# Reshaping a nanobody interface on an XRE family regulator

A glutamine near the target's C-terminus stood out at this site: in the starting model, it formed hydrogen bonds with three consecutive residues of the nanobody's CDR2. The target was an XRE family transcriptional regulator from the Terrabacteria group, and the site was largely helical.

Target sequence: MPESFGQRLGRLRALHGWTQQALADRLALSRVAISHFEMGLATPSERTVILLAGLFRLEPHELVADTFYPEGKSLRLPSVAPRYSEVELQLALCARDLAWCERLPAARAEMLLHWQTNLEQLHRNCVDLHERQLIQAMLAQLS

Starting nanobody: EVQLVESGGGLVQAGGSLRLSCVASGITDGLYLVAWYRQPPGNERDWVATIVRRAPVYADSVKGRFTVSRDNAKNTLYLQMNSLEPEDTATYYCWDYVRRIWGQGTLVTVSS

The predicted pose of the binder on its target:
């Protein structure tokens, strides 16, 4: 029996150790939207499928294969997804949070501690020279 | 809808200079994390430089020759390219990490 797209999404998310909120953050979506996709209550757009494919390191057609994702939408998917590294995603989330804390200074100390801890761990596990440089540059600015 | 538009490319002699611009439109909350990439003819896109918040980070191949900067009041990213070499020939793209959008690119050709 083929799994539904929602079942596949939940399985892939769990394999990466991500909560629904964590996946939603990576896609700039709400957790409710992820929950609705996983329950089969909503169908992700082609753009969302492309982003998911990049996050899961799959091609878009592989992600939707054998899942009943609508054929009309499937035909519009590209053969190759952009590759997004976990490092680039975490740096983008950090940048977003730093922009927010300029408007909400009361949360600044906790947010900085969270990101310093998170980025230090990311740096320890990162082997790519380019990504290591970006992590270090962000860490230096968290003070 | 957010769009990035590069400009300033052209033909230049080796040893020359160019300044590229990337103008972001449709933005209300500014540019947070932005980069320049380049794609030499027949090759994959290569990273050139990123502004991480306030600090520039450069690929080794361009360090000392290229300078990236940002003007947040104009939502514009710049790349000053000096001491250009034929190996710098490429289409140059800007990239917004937060919004996950590319510009359309501007072609730089460095002749011998």
């Amino acid at each position: 029996m083929p799994e539904s797209f929602g079942q596949r999404l939940g399985r892939l998310r769990a394999l990466h150790g991500w909560t629904q909120q964590a996946l939603a953050d990576r896609l700039a979506l709400s957790r409710v939207a992820i929950s609705h996709f996983e329950m089969g209550l909503a169908t992700p757009s082609e753009r969302t499928v492309i982003l998911l494919a990049g996050l899961f390191r799959l091609e878009p057609h592989e992600l939707v294969a054998d899942t009943f994702y609508p054929e009309g939408k499937s035909l519009r998917l590209p053969s190759v997804a952009p590759r997004y590294s976990e490092v680039e995603l975490q740096l983008a989330l950090c940048a977003r949070d730093l922009a927010w804390c300029e408007r909400l200074p009361a949360a600044r100390a906790e947010m900085l501690l969270h990101w310093q801890t998170n980025l230090e761990q990311l740096h320890r596990n990162c082997v790519d020279l380019h990504e290591r440089q970006l992590i270090q540059a962000m860490l230096a600015q968290l003070s | 809808e957010v769009q990035l538009v590069e400009s300033g490319g052209g033909l230049v002699q080796a040893g020359g200079s160019l300044r590229l611009s990337c103008v972001a439109s449709g933005i209300t909350d500014g540019l947070y994390l932005v980069a320049w990439y380049r794609q030499p003819p027949g090759n994959e896109r290569d990273w050139v430089a990123t502004i991480v918040r306030r600090a520039p980070v450069y690929a080794d191949s361009v360090k000392g020759r290229f300078t990236v900067s940002r003007d947040n009041a104009k939502n514009t990213l710049y790349l000053q390219m000096n001491s250009l070499e034929p190996e710098d020939t490429a289409t140059y793209y800007c990239w917004d990490y937060v919004r996950r959008i590319w510009g359309q690119g501007t072609l730089v050709t460095v002749s011998s």

All structures and binding effects here came from computation rather than experiment. Residues are numbered sequentially along each chain, without an antibody scheme. Each design was built on, and compared with, the best so far, called the working design.

## 1. Y32N

Predicted binding was stronger with Y32N. In CDR1, Tyr32 had rested against target Ala99, whereas Asn32 only grazed Ala95 and Ala99. A smaller, polar side chain may have suited this spot, although the contacts alone did not explain the gain. The mutation was kept.

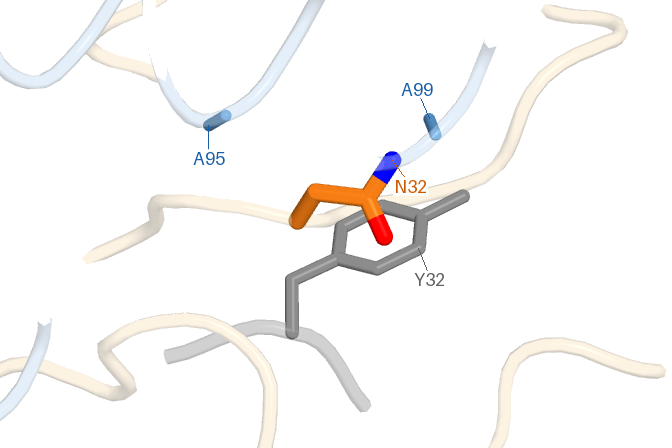
Y32N beside target Ala95 and Ala99, with the old side chain gray, the new one orange and target residues blue. Here and below, any dashes link polar atoms that lie close in one sampled model; some don't hold up in repeat predictions, and the text doesn't count them.

## 2. V57I

V57I decreased predicted affinity. The larger CDR2 residue retained valine's contacts with target Gln133 and Leu134 and reached Ala137, but binder Val52 lost its contact with Leu134. The extra methyl group may have disturbed neighboring packing, and Val57 stayed.

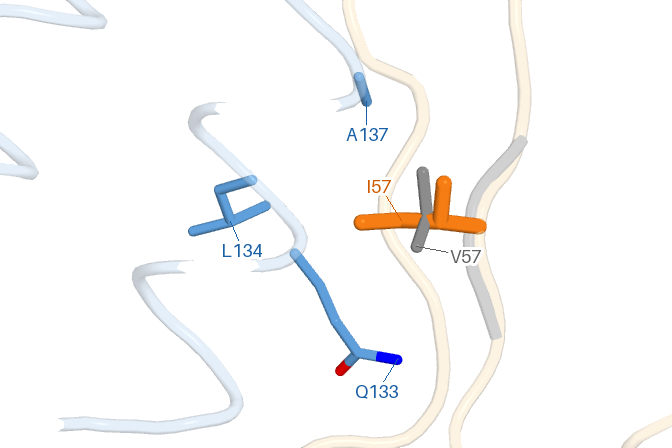
V57I with target Gln133, Leu134 and Ala137, the old binder overlaid on the new pose.

## 3. Y97W

The Y97W design was predicted to bind far worse. Tyr97 in CDR3 had packed against target Glu88 and Leu134, while the tryptophan variant could not be placed reliably. The indole was possibly too bulky for that space.

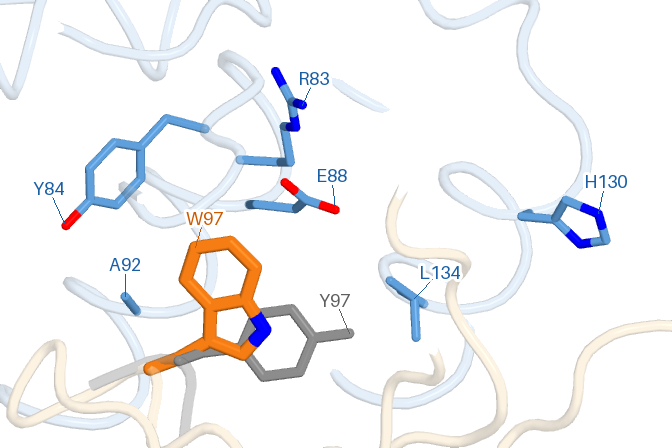
Y97W amid target residues including Tyr84, Glu88, His130 and Leu134.

## 4. T50F+R53F

Together, T50F+R53F made predicted binding much weaker. In CDR2, Thr50 had contacted target Leu134, and Arg53 had lain against target Leu98 and Met138 while forming a salt bridge with Glu102. The variant's pose was uncertain. Added bulk or lost charge could have mattered, but neither mutation was tested alone.

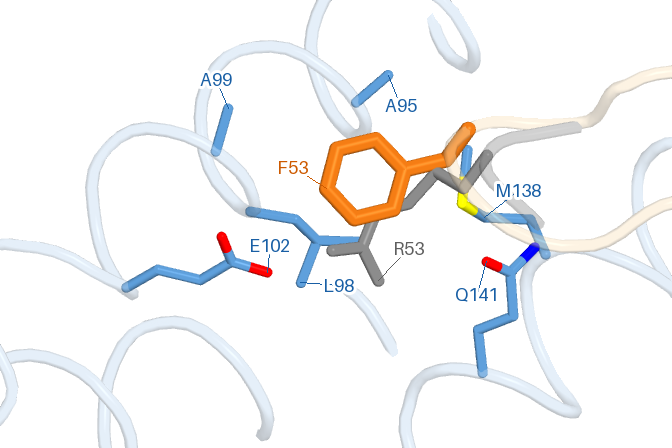
R53F near target Leu98, Glu102, Met138 and Gln141.

## 5. Y97F

Predicted affinity was lower with Y97F. Without the hydroxyl, the CDR3 ring still met target Glu88 but no longer reached Leu134. This suggested that tyrosine's polar tip contributed to the fit, and Tyr97 was retained.

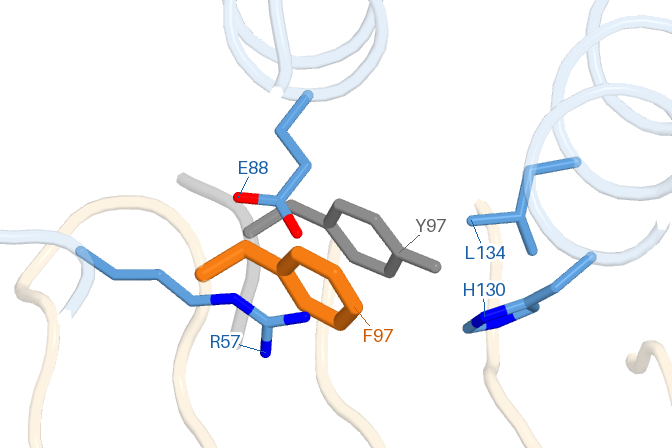
Y97F with target Glu88, His130 and Leu134.

## 6. Y97H

Y97H was expected to hurt binding greatly. Tyrosine's packing against target Glu88 and Leu134 gave way to an unreliable model. Histidine is aromatic and polar too, but its smaller ring may not have spanned the same surface.

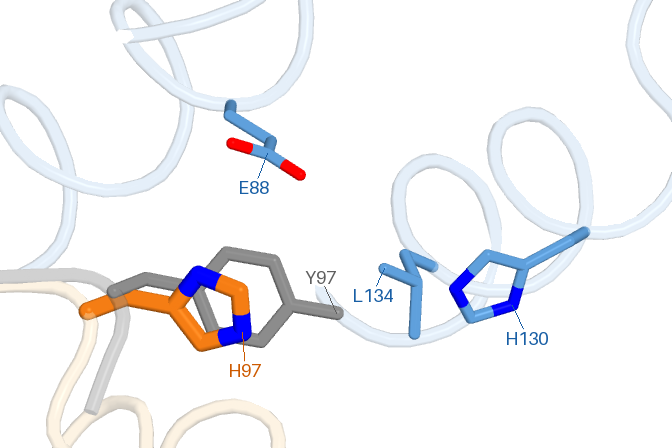
Y97H beside target Glu88, His130 and Leu134.

## 7. L33I+Y97F

Predicted affinity decreased sharply with L33I+Y97F. Leu33 in CDR1 had touched target Leu91, and Tyr97 had met Glu88 and Leu134; no dependable pose emerged afterward. Because Y97F alone had cost less, isoleucine's branching near the backbone plausibly added a penalty, at least in this pairing.

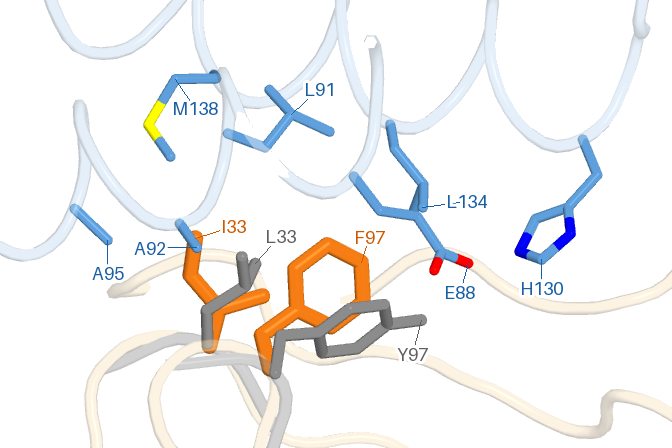
L33I+Y97F overlaid on the earlier pose, near target Glu88, Leu91 and Leu134.

## 8. R53L+V98L

The R53L+V98L design was predicted to bind better. In CDR2, Leu53 gave up arginine's salt bridge to target Glu102, kept target Leu98 and Met138, and added Ala95 and Gln141. In CDR3, the binder's Leu98 preserved valine's contact with target Ala92 and extended to Arg96.

The pose also moved: binder Arg100 gained target Leu51, while binder Val52 lost Leu134. Broader nonpolar packing may have outweighed the salt bridge, though the credit could not be divided between the mutations. Both entered the working design.

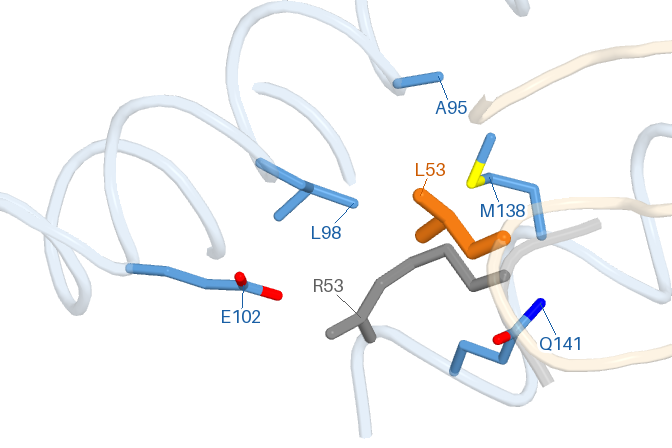
R53L among target Ala95, Leu98, Glu102, Met138 and Gln141.

## 9. L98M

L98M left predicted binding about the same. The flexible methionine in CDR3 kept target Arg96 and traded Ala92 for Ala95. Elsewhere, framework Trp47 gained a hydrogen bond to target His130 and binder Val52 regained Leu134, but binder Leu53 lost Ala95. These changes apparently balanced out, and leucine stayed.

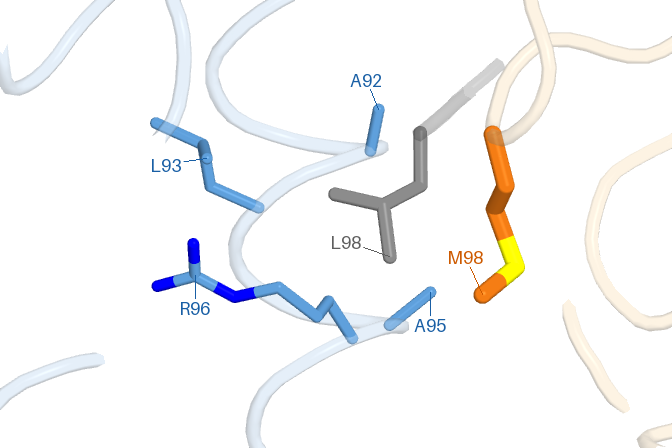
L98M beside target Ala92, Leu93, Ala95 and Arg96.

## 10. A55K+Y97K

With A55K+Y97K, predicted affinity was far lower. Ala55 in CDR2 had only skimmed target Gln141, and Tyr97 had leaned on Glu88. Although lysine can pair with glutamate, the model found no convincing arrangement. Losing the ring was a plausible cause given the other position 97 variants, but A55K could also have contributed.

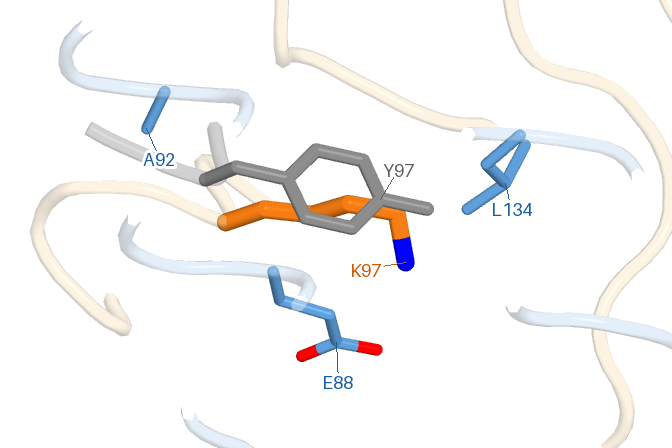
Y97K overlaid on the earlier pose, with target Glu88, Ala92 and Leu134.

## 11. V52I

Predicted affinity was essentially unchanged by V52I. This CDR2 position kept target Met138 and its backbone hydrogen bond to Gln141, while exchanging Ala137 for Leu134. Binder Trp47 gained target Gln133, and binder Val57 lost Leu134. Packing seemed merely redistributed, and the mutation was not adopted.

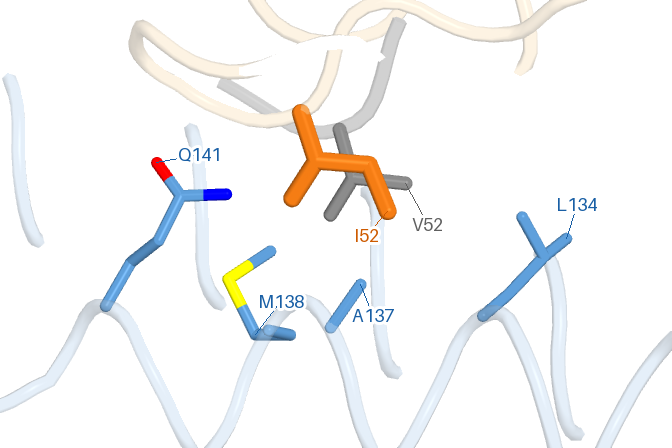
V52I with target Leu134, Ala137, Met138 and Gln141.

## 12. D29Y+T50A

D29Y+T50A was expected to hurt considerably. Asp29 in CDR1 had been at the fringe of target Ala99 and Arg103, and tyrosine merely brushed Ala99. In CDR2, alanine lost most of threonine's contact with target Leu134. That loss offered a possible explanation, though the pair did not isolate it.

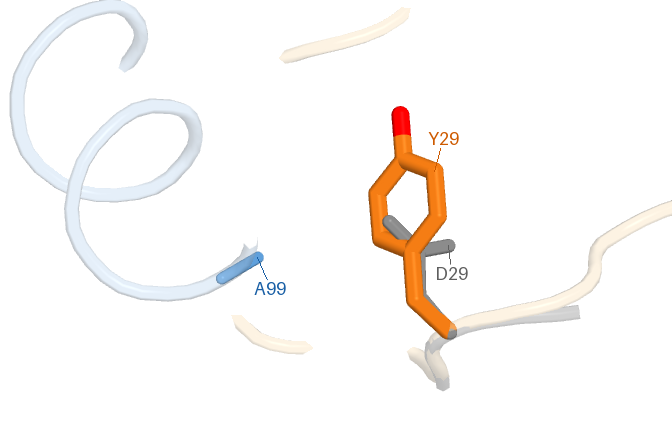
D29Y near target Ala99, the old binder overlaid on the new pose.

## 13. L33Y+L53I

Predicted binding was much weaker for L33Y+L53I. Binder Leu33 had contacted target Leu91 and Ala92, and binder Leu53 had covered target Ala95, Leu98, Met138 and Gln141. The new contacts were too uncertain to interpret. A hydroxyl in nonpolar surroundings or the altered branching at position 53 might have been responsible.

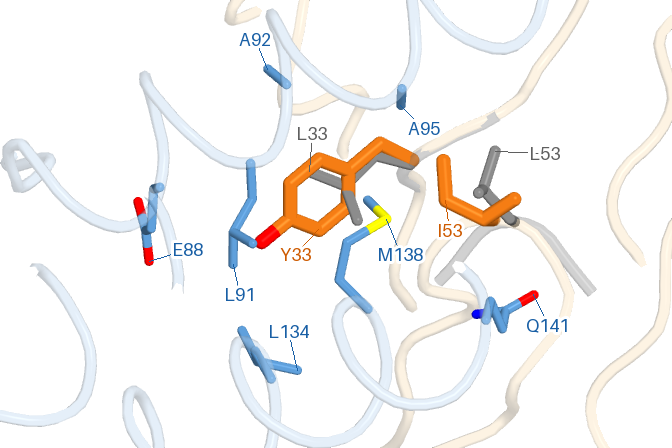
L33Y+L53I overlaid on the earlier pose, near target Leu91, Ala92, Met138 and Gln141.

## 14. T50I

T50I decreased predicted affinity steeply. Thr50 in CDR2 had sat against target Leu134, and the isoleucine variant lacked a trustworthy pose. A leucine partner generally suits hydrophobic side chains, so the result hinted at limited room or a role for threonine's hydroxyl.

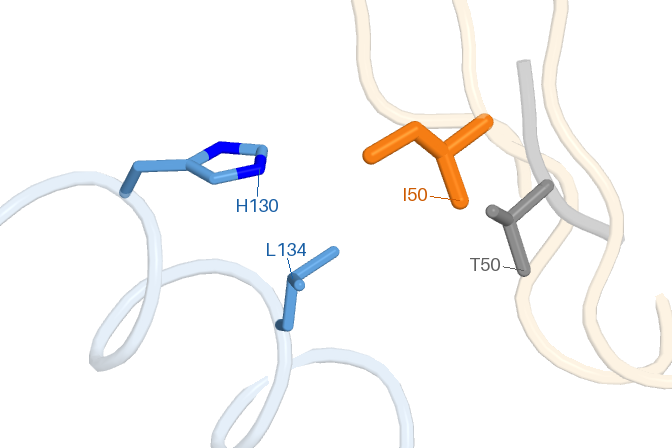
T50I beside target His130 and Leu134.

## 15. L33F

Predicted affinity increased with L33F. The CDR1 phenylalanine kept leucine's contacts with target Leu91 and Ala92 and added Glu88 and Leu134. Bridging two helical stretches with one nonpolar ring apparently outweighed binder Arg100's loss of both packing and a hydrogen bond with target Tyr84. L33F joined the working design.

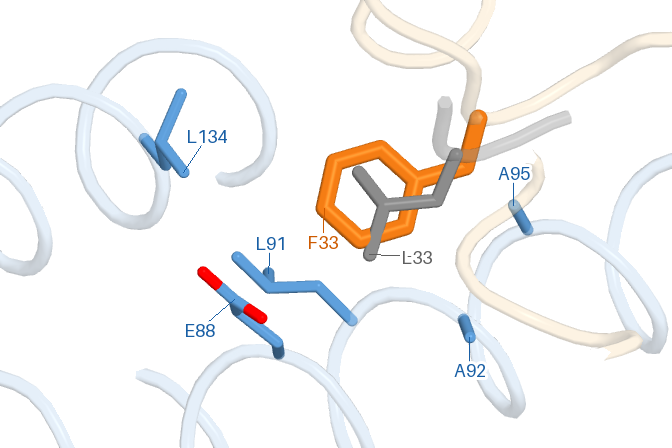
L33F among target Glu88, Leu91, Ala92, Ala95 and Leu134.

## 16. L98M

On the Phe33 background, L98M was predicted to bind worse. Methionine retained target Ala92 and Arg96 and added Ala95, but binder Phe33 lost Glu88. A previously neutral mutation may thus have become costly by disturbing the new ring. Leucine was retained.

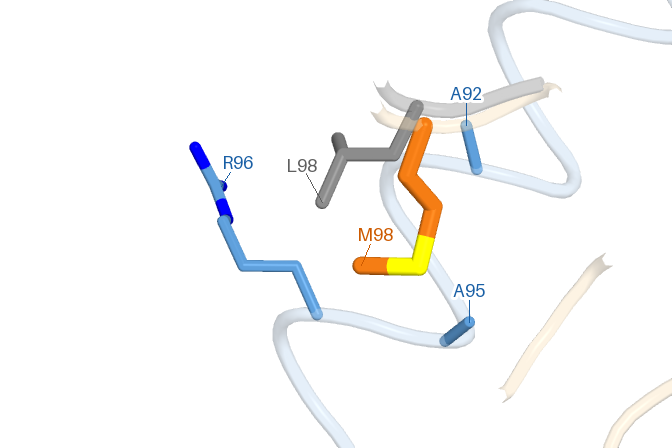
L98M with target Ala92, Ala95 and Arg96, the old binder overlaid on the new pose.

## 17. L53P

L53P made predicted binding far weaker. Leu53 had packed against target Leu98, Met138 and Gln141, whereas the proline variant had no well-defined placement. Proline shortens the side chain's reach and constrains the backbone, which may have distorted the CDR2 segment that hydrogen bonded to Gln141.

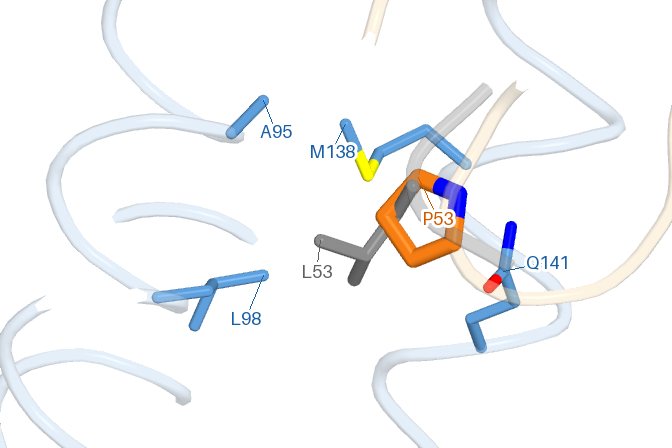
L53P overlaid on the earlier pose, with target Ala95, Leu98, Met138 and Gln141.

## What the target wants from a binder

The best design was design 15, carrying Y32N+L33F+R53L+V98L. It was predicted to bind far better than the starting nanobody, with moderate confidence in the modelled interface.

Final nanobody: EVQLVESGGGLVQAGGSLRLSCVASGITDGLNFVAWYRQPPGNERDWVATIVLRAPVYADSVKGRFTVSRDNAKNTLYLQMNSLEPEDTATYYCWDYLRRIWGQGTLVTVSS

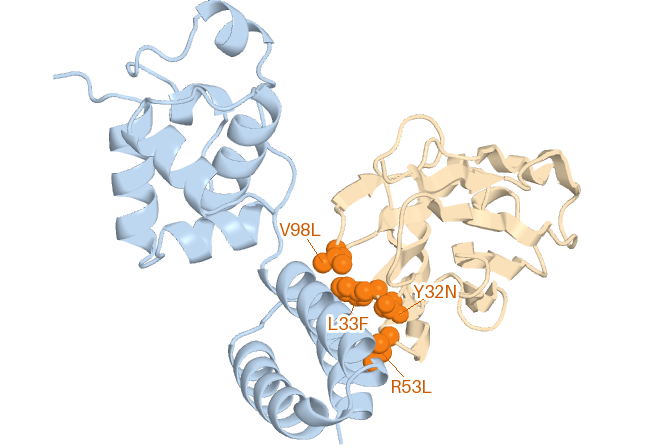
The final complex, with the target pale blue, the binder pale orange and side chains changed from the start as orange spheres.

The predictions favored closely fitted nonpolar side chains across the target's helices. Phenylalanine at binder position 33 linked target Glu88, Leu91 and Ala92 with Leu134. Leucines at binder positions 53 and 98 were favored as a pair, the first against target Leu98, Met138 and Gln141, the second against Ala92 and Arg96. At peripheral position 32, asparagine was preferred to tyrosine.

Several original binder residues completed the interface. Tyr97 lay against target Glu88 and outperformed every replacement tried. Compact Thr50 and Val57 met target Leu134, and framework Trp47 met His130. Binder Val52, where isoleucine was tolerated, covered target Ala137 and Met138. The backbones of binder Val52 and Arg54 held Gln141, and Arg54 formed a salt bridge with target Glu102.

The predictions argued against replacing Tyr97, enlarging binder positions 50 or 57, placing proline at 53, or combining Met98 with Phe33. They also discouraged judging a mutation by its own new contacts, since those sometimes came at a neighbor's expense.